# Nanobody design against a DUF559 domain-containing protein

Target sequence: MQNNPFAREMRSDPTPAEREFWTLLLPFRENGWHIRRQAPIGSFVVDFVCKRIGVIFEIDGETHYIDGAAEKDAARTAYLASRGYRVVRFTNDEVLRESDGVYWELMDLFGDPAEGWAVPENWQK

Starting nanobody, numbered sequentially along the chain: QVQLQESGGGLVQAGGSLRLSCAVSGITFPINYMYWYRQAPGKQRELVAIINERGNARYADSAKGRFTISRDNTKNTVYLQMDNLKPEDTAVYYCNAKTDTDQYWGQGTQVTVSS

Here is the predicted structure of the unmutated complex.
Amino acid sequence: MQNNPFAREMRSDPTPAEREFWTLLLPFRENGWHIRRQAPIGSFVVDFVCKRIGVIFEIDGETHYIDGAAEKDAARTAYLASRGYRVVRFTNDEVLRESDGVYWELMDLFGDPAEGWAVPENWQK
Amino acid sequence: QVQLQESGGGLVQAGGSLRLSCAVSGITFPINYMYWYRQAPGKQRELVAIINERGNARYADSAKGRFTISRDNTKNTVYLQMDNLKPEDTAVYYCNAKTDTDQYWGQGTQVTVSS
Repeated sequence: MQNNPFAREMRSDPTPAEREFWTLLLPFRENGWHIRRQAPIGSFVVDFVCKRIGVIFEIDGETHYIDGAAEKDAARTAYLASRGYRVVRFTNDEVLRESDGVYWELMDLFGDPAEGWAVPENWQK
Repeated sequence: QVQLQESGGGLVQAGGSLRLSCAVSGITFPINYMYWYRQAPGKQRELVAIINERGNARYADSAKGRFTISRDNTKNTVYLQMDNLKPEDTAVYYCNAKTDTDQYWGQGTQVTVSS
């Protein structure tokens, strides 16, 4: 799993959905939420992480339907949970074609950025 | 196995009301979001409403003021109350249950609004 050439390729070249998700995150990042892309957690590199609330976002493609992919995803999720992270997945189609729902879920997690929520000063690092 | 069963669709005259239900079975962990989508013939599927685990809801512009999503966590059931129905609400309505890592779809229920 850690040595999968496809996984390394995805880490070095963001997909269109990963680029769009980063754009969807912009209002929250401007409100002071610190979110990192392609972050190492243990032996895995995750698509997006917000360490302050312990959430990892994974933007999954059609690879979910490849033989053994569901088992690999469960093991990855269990490992990240053992490190204190909740893994939240969106499909490429959700991000690229149904992003209103994705944005609503982000507002549920981070608060509505239009309401002027700001990260307290002692959390800015 | 996780299963979603929609019910409550049918034929109704314009101005009428319907209440859709979606019962979720076979799940042993929290459902974070319940969605209602609809798809009319020849059109793309569209979001109608979403409700989170705490009961907070959001609506597409086309549904605001006429539709109400709600959930009963003791029955693992989500509802869509549809009032003042219009012919343009004619579609197959689908529920979708999302956990953090997975989502599950129902088979859909037909709603037909006659003028």

All structures and outcomes here come from a prediction model, and none has been tested experimentally.

## 1. Mutant R58M/K98N

R58M/K98N is predicted to weaken binding sharply relative to the starting design, which is the first reference. In the reference, Arg58 in the nanobody's CDR2 lies against Trp104 and Met107 on a target helix. Lys98 in CDR3 forms salt bridges with the target's Glu94 and Glu105. Methionine and asparagine are both neutral, and asparagine is also much shorter than lysine. Losing positive charge beside an acidic surface is a plausible cause, but the mutant has no reliable bound structure and the two mutations cannot be separated.

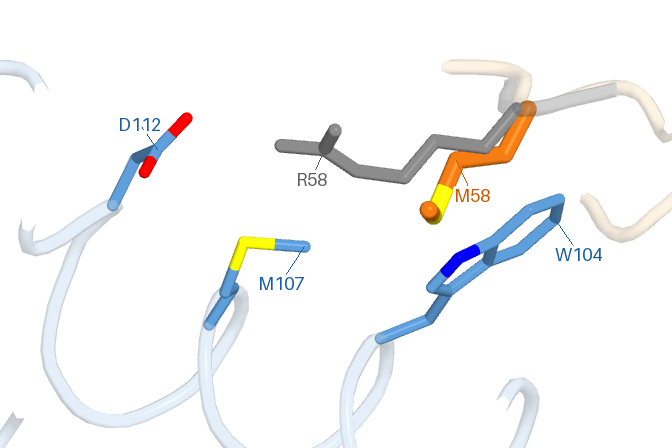
R58M overlaid on the reference pose near target Trp104, Met107 and Asp112, with the old side chain gray, the new one orange and target residues blue. Here and below, any dashes link polar atoms that lie close in one sampled model; only those that persist from model to model count as bonds in the text.

## 2. Mutant Y33W/K98G

The calculation strongly disfavors Y33W/K98G. The nanobody's Tyr33, in CDR1, rests against target Glu105 and Asp108 and hydrogen bonds to Asp108. Tryptophan is still aromatic, but it is bulkier and lacks the hydroxyl. Glycine at 98 removes the side chain that pairs with target Glu94 and Glu105. Either change could explain why the model no longer settles on a binding mode.

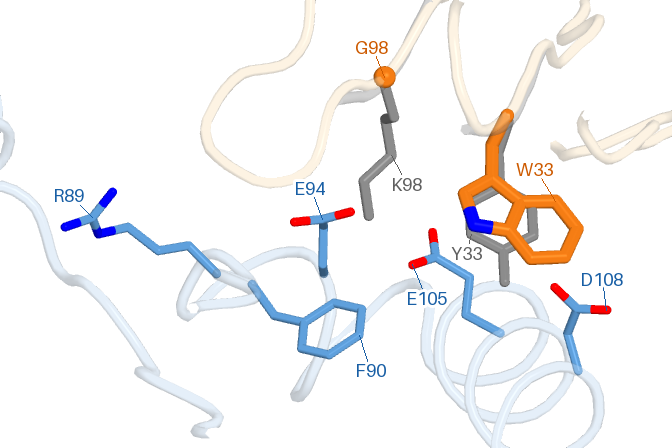
Y33W/K98G overlaid on the reference pose, with target Arg89, Phe90, Glu94, Glu105 and Asp108.

## 3. Mutant N32Q/R58G

N32Q/R58G is predicted to weaken binding greatly. Asn32 in CDR1 only grazes the target's Arg86, and glutamine offers the same amide on a longer arm. Glycine at 58 is more drastic, removing the whole side chain that covers target Trp104 and Met107. That makes R58G the likelier cause, although this is an inference from a double mutant whose placement is uncertain.

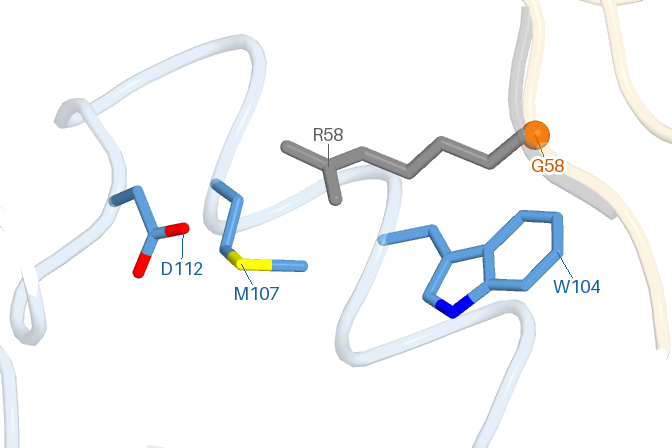
R58G overlaid on the reference pose, with target Trp104, Met107 and Asp112.

## 4. Mutant N52D

On its own, N52D is heavily disfavored by the calculation. The nanobody's Asn52, in CDR2, sits against target Asp108 and hydrogen bonds to it. Aspartate has nearly the same shape, but it replaces a hydrogen bond donor with a negative charge next to another carboxylate. Repulsion and the missing donor probably explain why no dependable complex emerges.

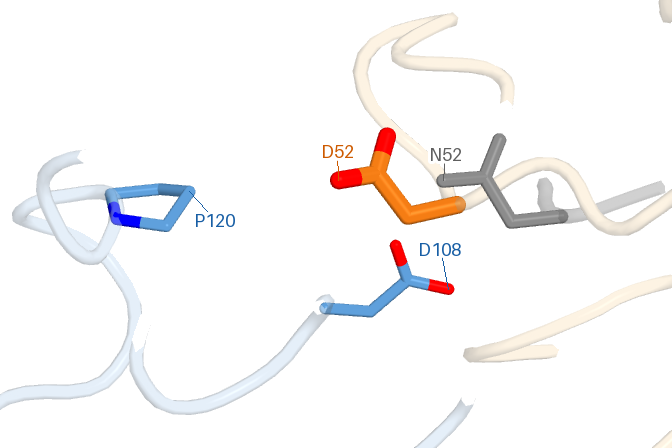
N52D with target Asp108 and Pro120.

## 5. Mutant N52S/D100I

A large weakening of binding is predicted for N52S/D100I. Serine at 52 can donate a hydrogen bond but may be too short to reach target Asp108. The nanobody's Asp100, in CDR3, lies along a target strand, touching Arg86 and Val88, forming a salt bridge with Arg86 and hydrogen bonding backbone to backbone with Arg89. Isoleucine cannot supply the charge. The model cannot place this mutant with confidence, and each mutation's share is unknown.

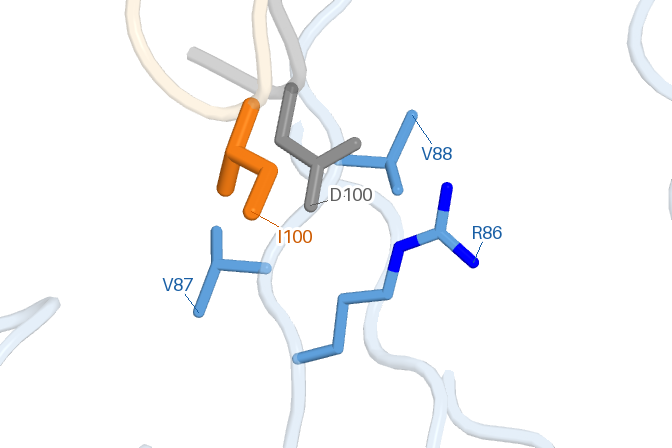
D100I overlaid on the reference pose, with target Arg86, Val87 and Val88.

## 6. Mutant K98R/D100F

K98R/D100F is predicted to weaken binding, though less severely than the preceding mutants. The nanobody's Arg98 keeps the salt bridges to target Glu94 and Glu105, and adds contact with Phe90 and a hydrogen bond to the Arg89 backbone. Its Phe100 still lies against target Arg86 and Val88 and keeps the backbone bond to Arg89, but the salt bridge to Arg86 is gone. That loss may outweigh the added contacts, though neither mutation is isolated here.

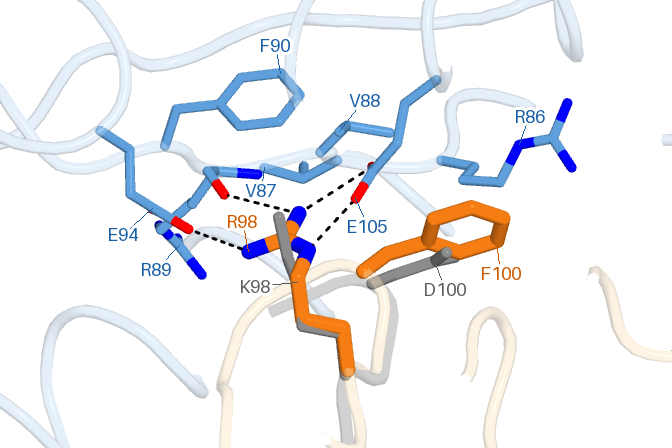
K98R/D100F with target Arg86, Val87, Val88, Arg89, Phe90, Glu94 and Glu105.

## 7. Mutant R58H

The calculation disfavors R58H by a wide margin and finds no convincing bound arrangement. Histidine is shorter than arginine and mostly uncharged at neutral pH, so it probably cannot lie across target Trp104 and Met107 in the same way. Together with the methionine and glycine mutants, this suggests that nanobody position 58 needs both length and positive charge.

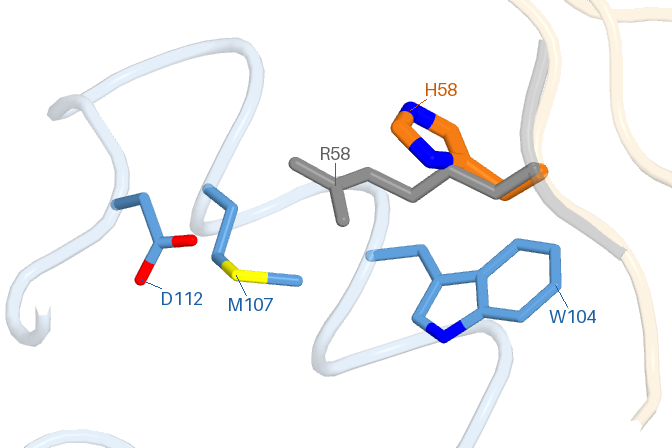
R58H overlaid on the reference pose, with target Trp104, Met107 and Asp112.

## 8. Mutant I50L/D100E

I50L/D100E is predicted to weaken binding substantially. Ile50 in CDR2 presses against the target's Trp104, and leucine has the same size but branches differently. Glutamate at nanobody position 100 keeps the negative charge but holds it farther from the backbone, which may spoil the pairing with target Arg86. The complex becomes uncertain despite the conservative chemistry, suggesting that exact shape matters at one or both sites.

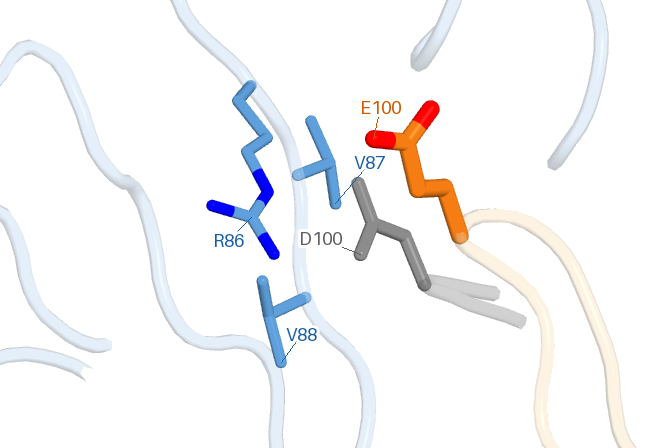
D100E overlaid on the reference pose, with target Arg86, Val87 and Val88.

## 9. Mutant Y33R/I50N

Y33R/I50N is strongly disfavored by the calculation. Arginine at 33 could in principle pair with target Glu105 or Asp108, but it gives up the ring that rests on them. Asparagine at 50 puts a polar amide where a hydrophobic side chain meets target Trp104. Either change could loosen the fit against the helix, and there is no trustworthy bound structure to decide between them.

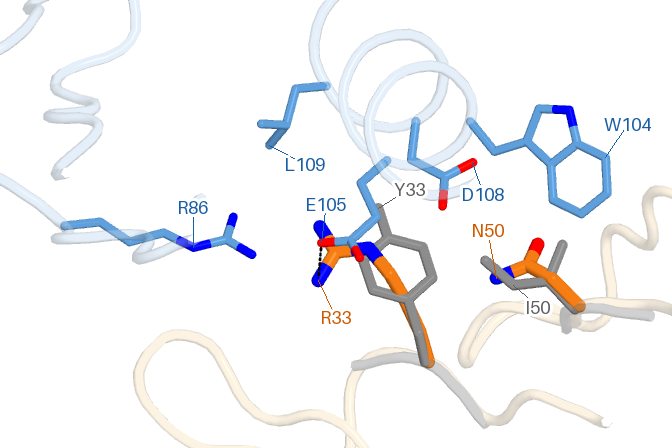
Y33R/I50N with target Arg86, Trp104, Glu105, Asp108 and Leu109.

## 10. Mutant K98R/T101V

For K98R/T101V, the prediction is much weaker binding, with no well-defined complex. The nanobody's Thr101, in CDR3, leans on target Arg89, and valine keeps its shape while removing the hydroxyl. Arginine at 98 preserves the charge facing target Glu94 and Glu105 and allowed a defined complex in mutant 6. Suspicion therefore falls on T101V or the combination, but the old contacts do not explain so large an effect.

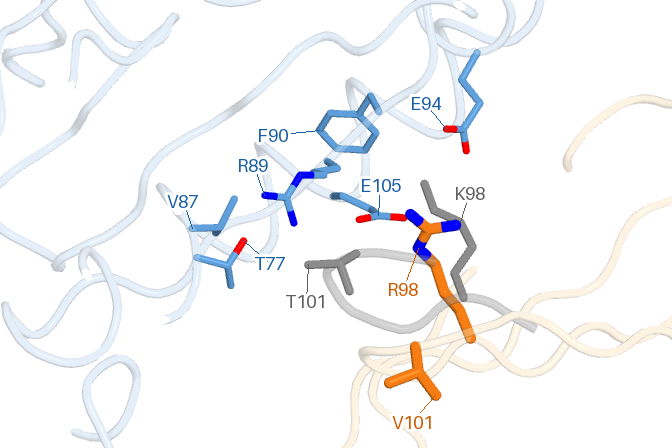
K98R/T101V with target Thr77, Val87, Arg89, Phe90, Glu94 and Glu105.

## 11. Mutant Y33L

Y33L alone is predicted to weaken binding severely. Leucine has neither the flat ring that lies on target Glu105 and Asp108 nor a group that can hydrogen bond to Asp108, and the nanobody's placement becomes unreliable. Since the tryptophan and arginine mutants also fare poorly, the site probably depends on tyrosine's particular combination of ring and hydroxyl.

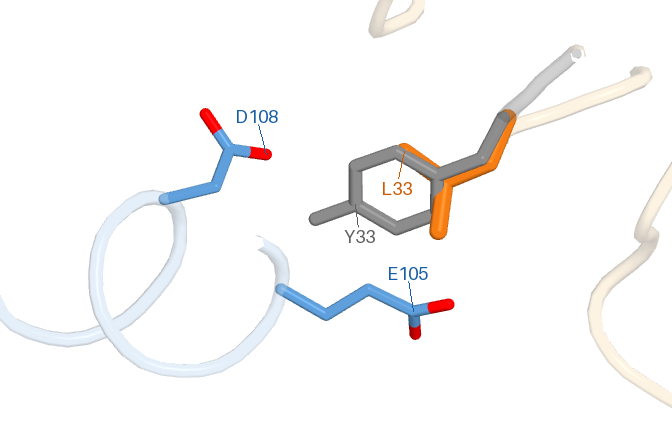
Y33L overlaid on the reference pose, with target Glu105 and Asp108.

## 12. Mutant A57T

The calculation favors A57T, and this mutant becomes the reference. Neither alanine nor threonine at this CDR2 position makes lasting contact with the target, so the contacts do not explain the gain. Threonine suits extended backbones and might steady the segment that carries the nanobody's Arg58, but this is conjecture.

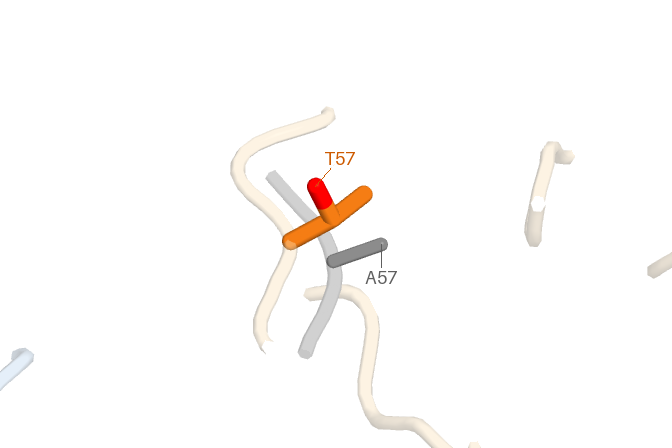
A57T, with no target residue near enough to be drawn.

## 13. Mutant D102Y/Q103R

D102Y/Q103R is predicted to strengthen binding, and both CDR3 mutations join A57T in the reference. The nanobody's Gln103 hydrogen bonds to target Glu94, whereas Arg103 lies against Glu94 and forms salt bridges with it and with Glu105. Position 102 has no persistent target contact before or after, although tyrosine removes a negative charge from a loop facing an acidic surface.

Other contacts shift too. The nanobody's Lys98 gives up its salt bridges to those glutamates, instead touching target Phe90 and hydrogen bonding to the Arg89 backbone. The nanobody's Arg54 loses its salt bridge to target Asp108. Arg103 appears to take over the acidic patch and free Lys98 for the strand, but the gain can be credited only to the pair of mutations.

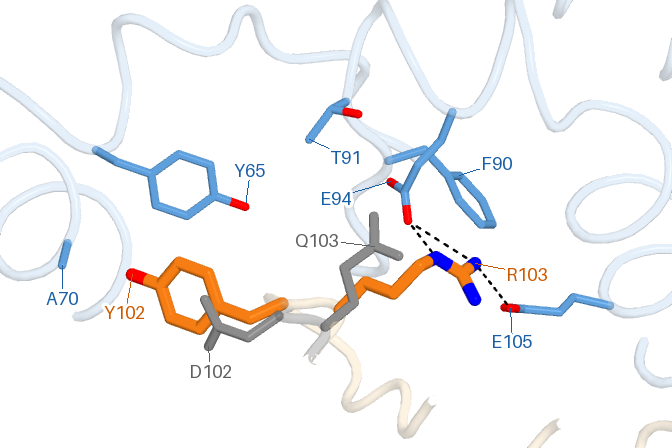
D102Y/Q103R with target Tyr65, Ala70, Phe90, Thr91, Glu94 and Glu105.

## 14. Mutant N32Q/Y35F

N32Q/Y35F is favored by the calculation, and both CDR1 mutations enter the reference. Where the nanobody's Asn32 only brushes target Arg86, the longer Gln32 hydrogen bonds to it. Its Tyr35 touches target Gly101 and Glu105 and hydrogen bonds to the Gly101 backbone and to Glu105, while Phe35 keeps only the packing against Glu105. The hydroxyl is thus dispensable in this setting, perhaps because its bonds barely repay the cost of burying it. Which mutation drives the gain is unresolved, but the result supports R58G as the main problem in mutant 3.

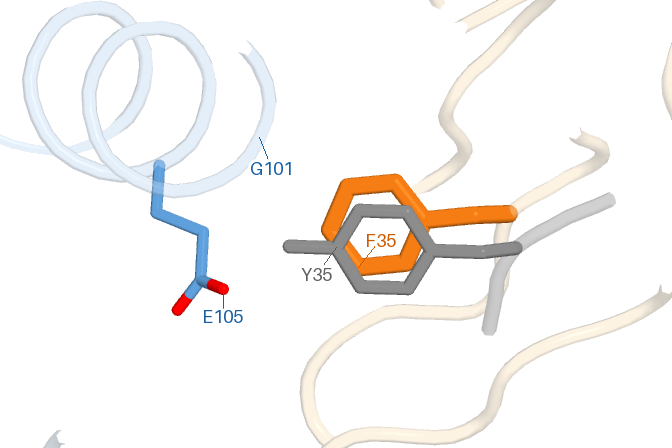
Y35F with target Gly101 and Glu105.

## 15. Mutant D100S/R103S

Binding is predicted to weaken drastically with D100S/R103S. Small, neutral serines replace the nanobody's Asp100, which pairs with target Arg86, and its Arg103, which pairs with target Glu94 and Glu105. CDR3 loses its charge pairing with both the basic and the acidic patch, a likely reason that the model finds no consistent way to dock it.

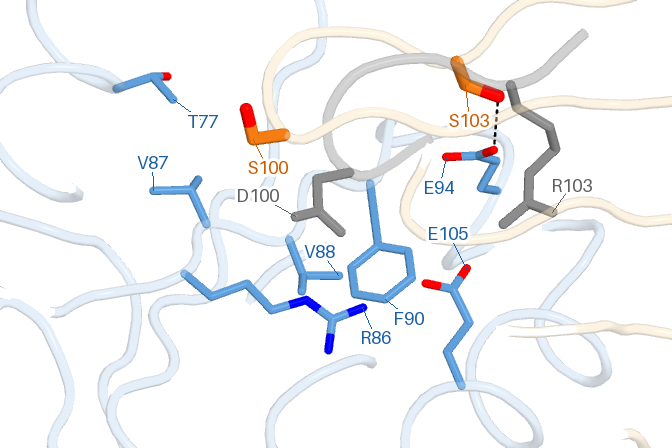
D100S/R103S with target Thr77, Arg86, Val87, Val88, Phe90, Glu94 and Glu105.

## 16. Mutant D100F

The calculation strongly disfavors D100F alone. The nanobody's Phe100 retains the packing against target Arg86 and Val88 and the backbone bond to Arg89, but not the salt bridge to Arg86. Its Gln32 also loses the hydrogen bond to Arg86, and a regained salt bridge between its Lys98 and target Glu105 does not compensate. Packing apparently cannot replace the charge here, and the glutamate mutant hints that aspartate's length matters too.

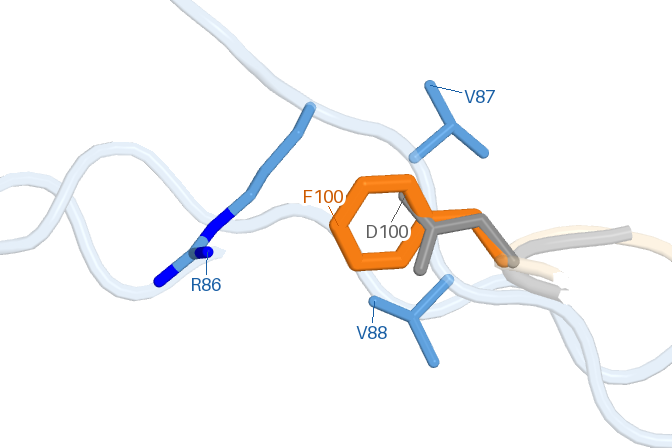
D100F with target Arg86, Val87 and Val88.

## The final design and what the target wants

The best design is mutant 14, which carries N32Q/Y35F/A57T/D102Y/Q103R. It has a confidently modelled interface and is predicted to bind far more strongly than the starting nanobody.

Final sequence: QVQLQESGGGLVQAGGSLRLSCAVSGITFPIQYMFWYRQAPGKQRELVAIINERGNTRYADSAKGRFTISRDNTKNTVYLQMDNLKPEDTAVYYCNAKTDTYRYWGQGTQVTVSS

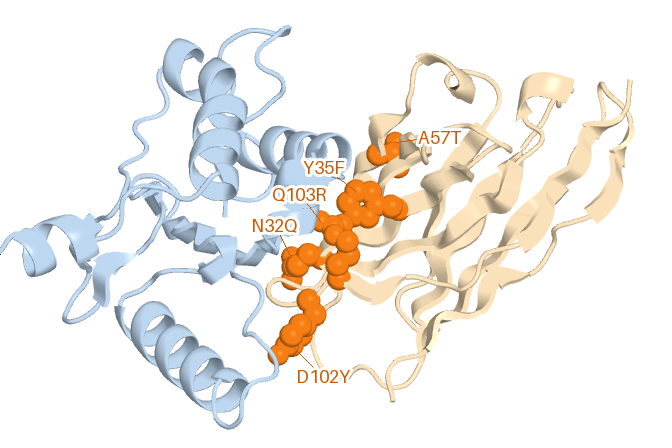
The final complex, with the target pale blue, the nanobody pale orange and side chains that differ from the start as orange spheres.

Along the target's helical face, the predictions favor hydrophobic cover for Trp104 and hydrogen bond donors for Asp108. The nanobody's Leu47, Ile50, Arg58 and Ala60 supply the cover, with Arg58 also touching target Met107 and pairing with Asp112. Its Tyr33 and Asn52 supply the donors, and a plain aromatic ring at 35 is enough against target Glu105.

Elsewhere, the predictions favor matched charges. The nanobody's Arg103 meets target Glu94 and Glu105, and its framework Arg45 meets target Glu98. At the target strand, Arg86 is best served by the nanobody's Asp100, backed by Gln32, while nanobody Lys98, Asp100 and Thr101 lie against Arg89 or bond to its backbone.

The clearest changes to avoid are an acid at nanobody position 52, leucine at 33, histidine at 58 and phenylalanine at 100, each strongly disfavored alone. Double mutants also argue, less directly, against replacing Ile50, Lys98 or Thr101, or shortening Arg103. The calculation favors keeping this core intact and making changes around its edges.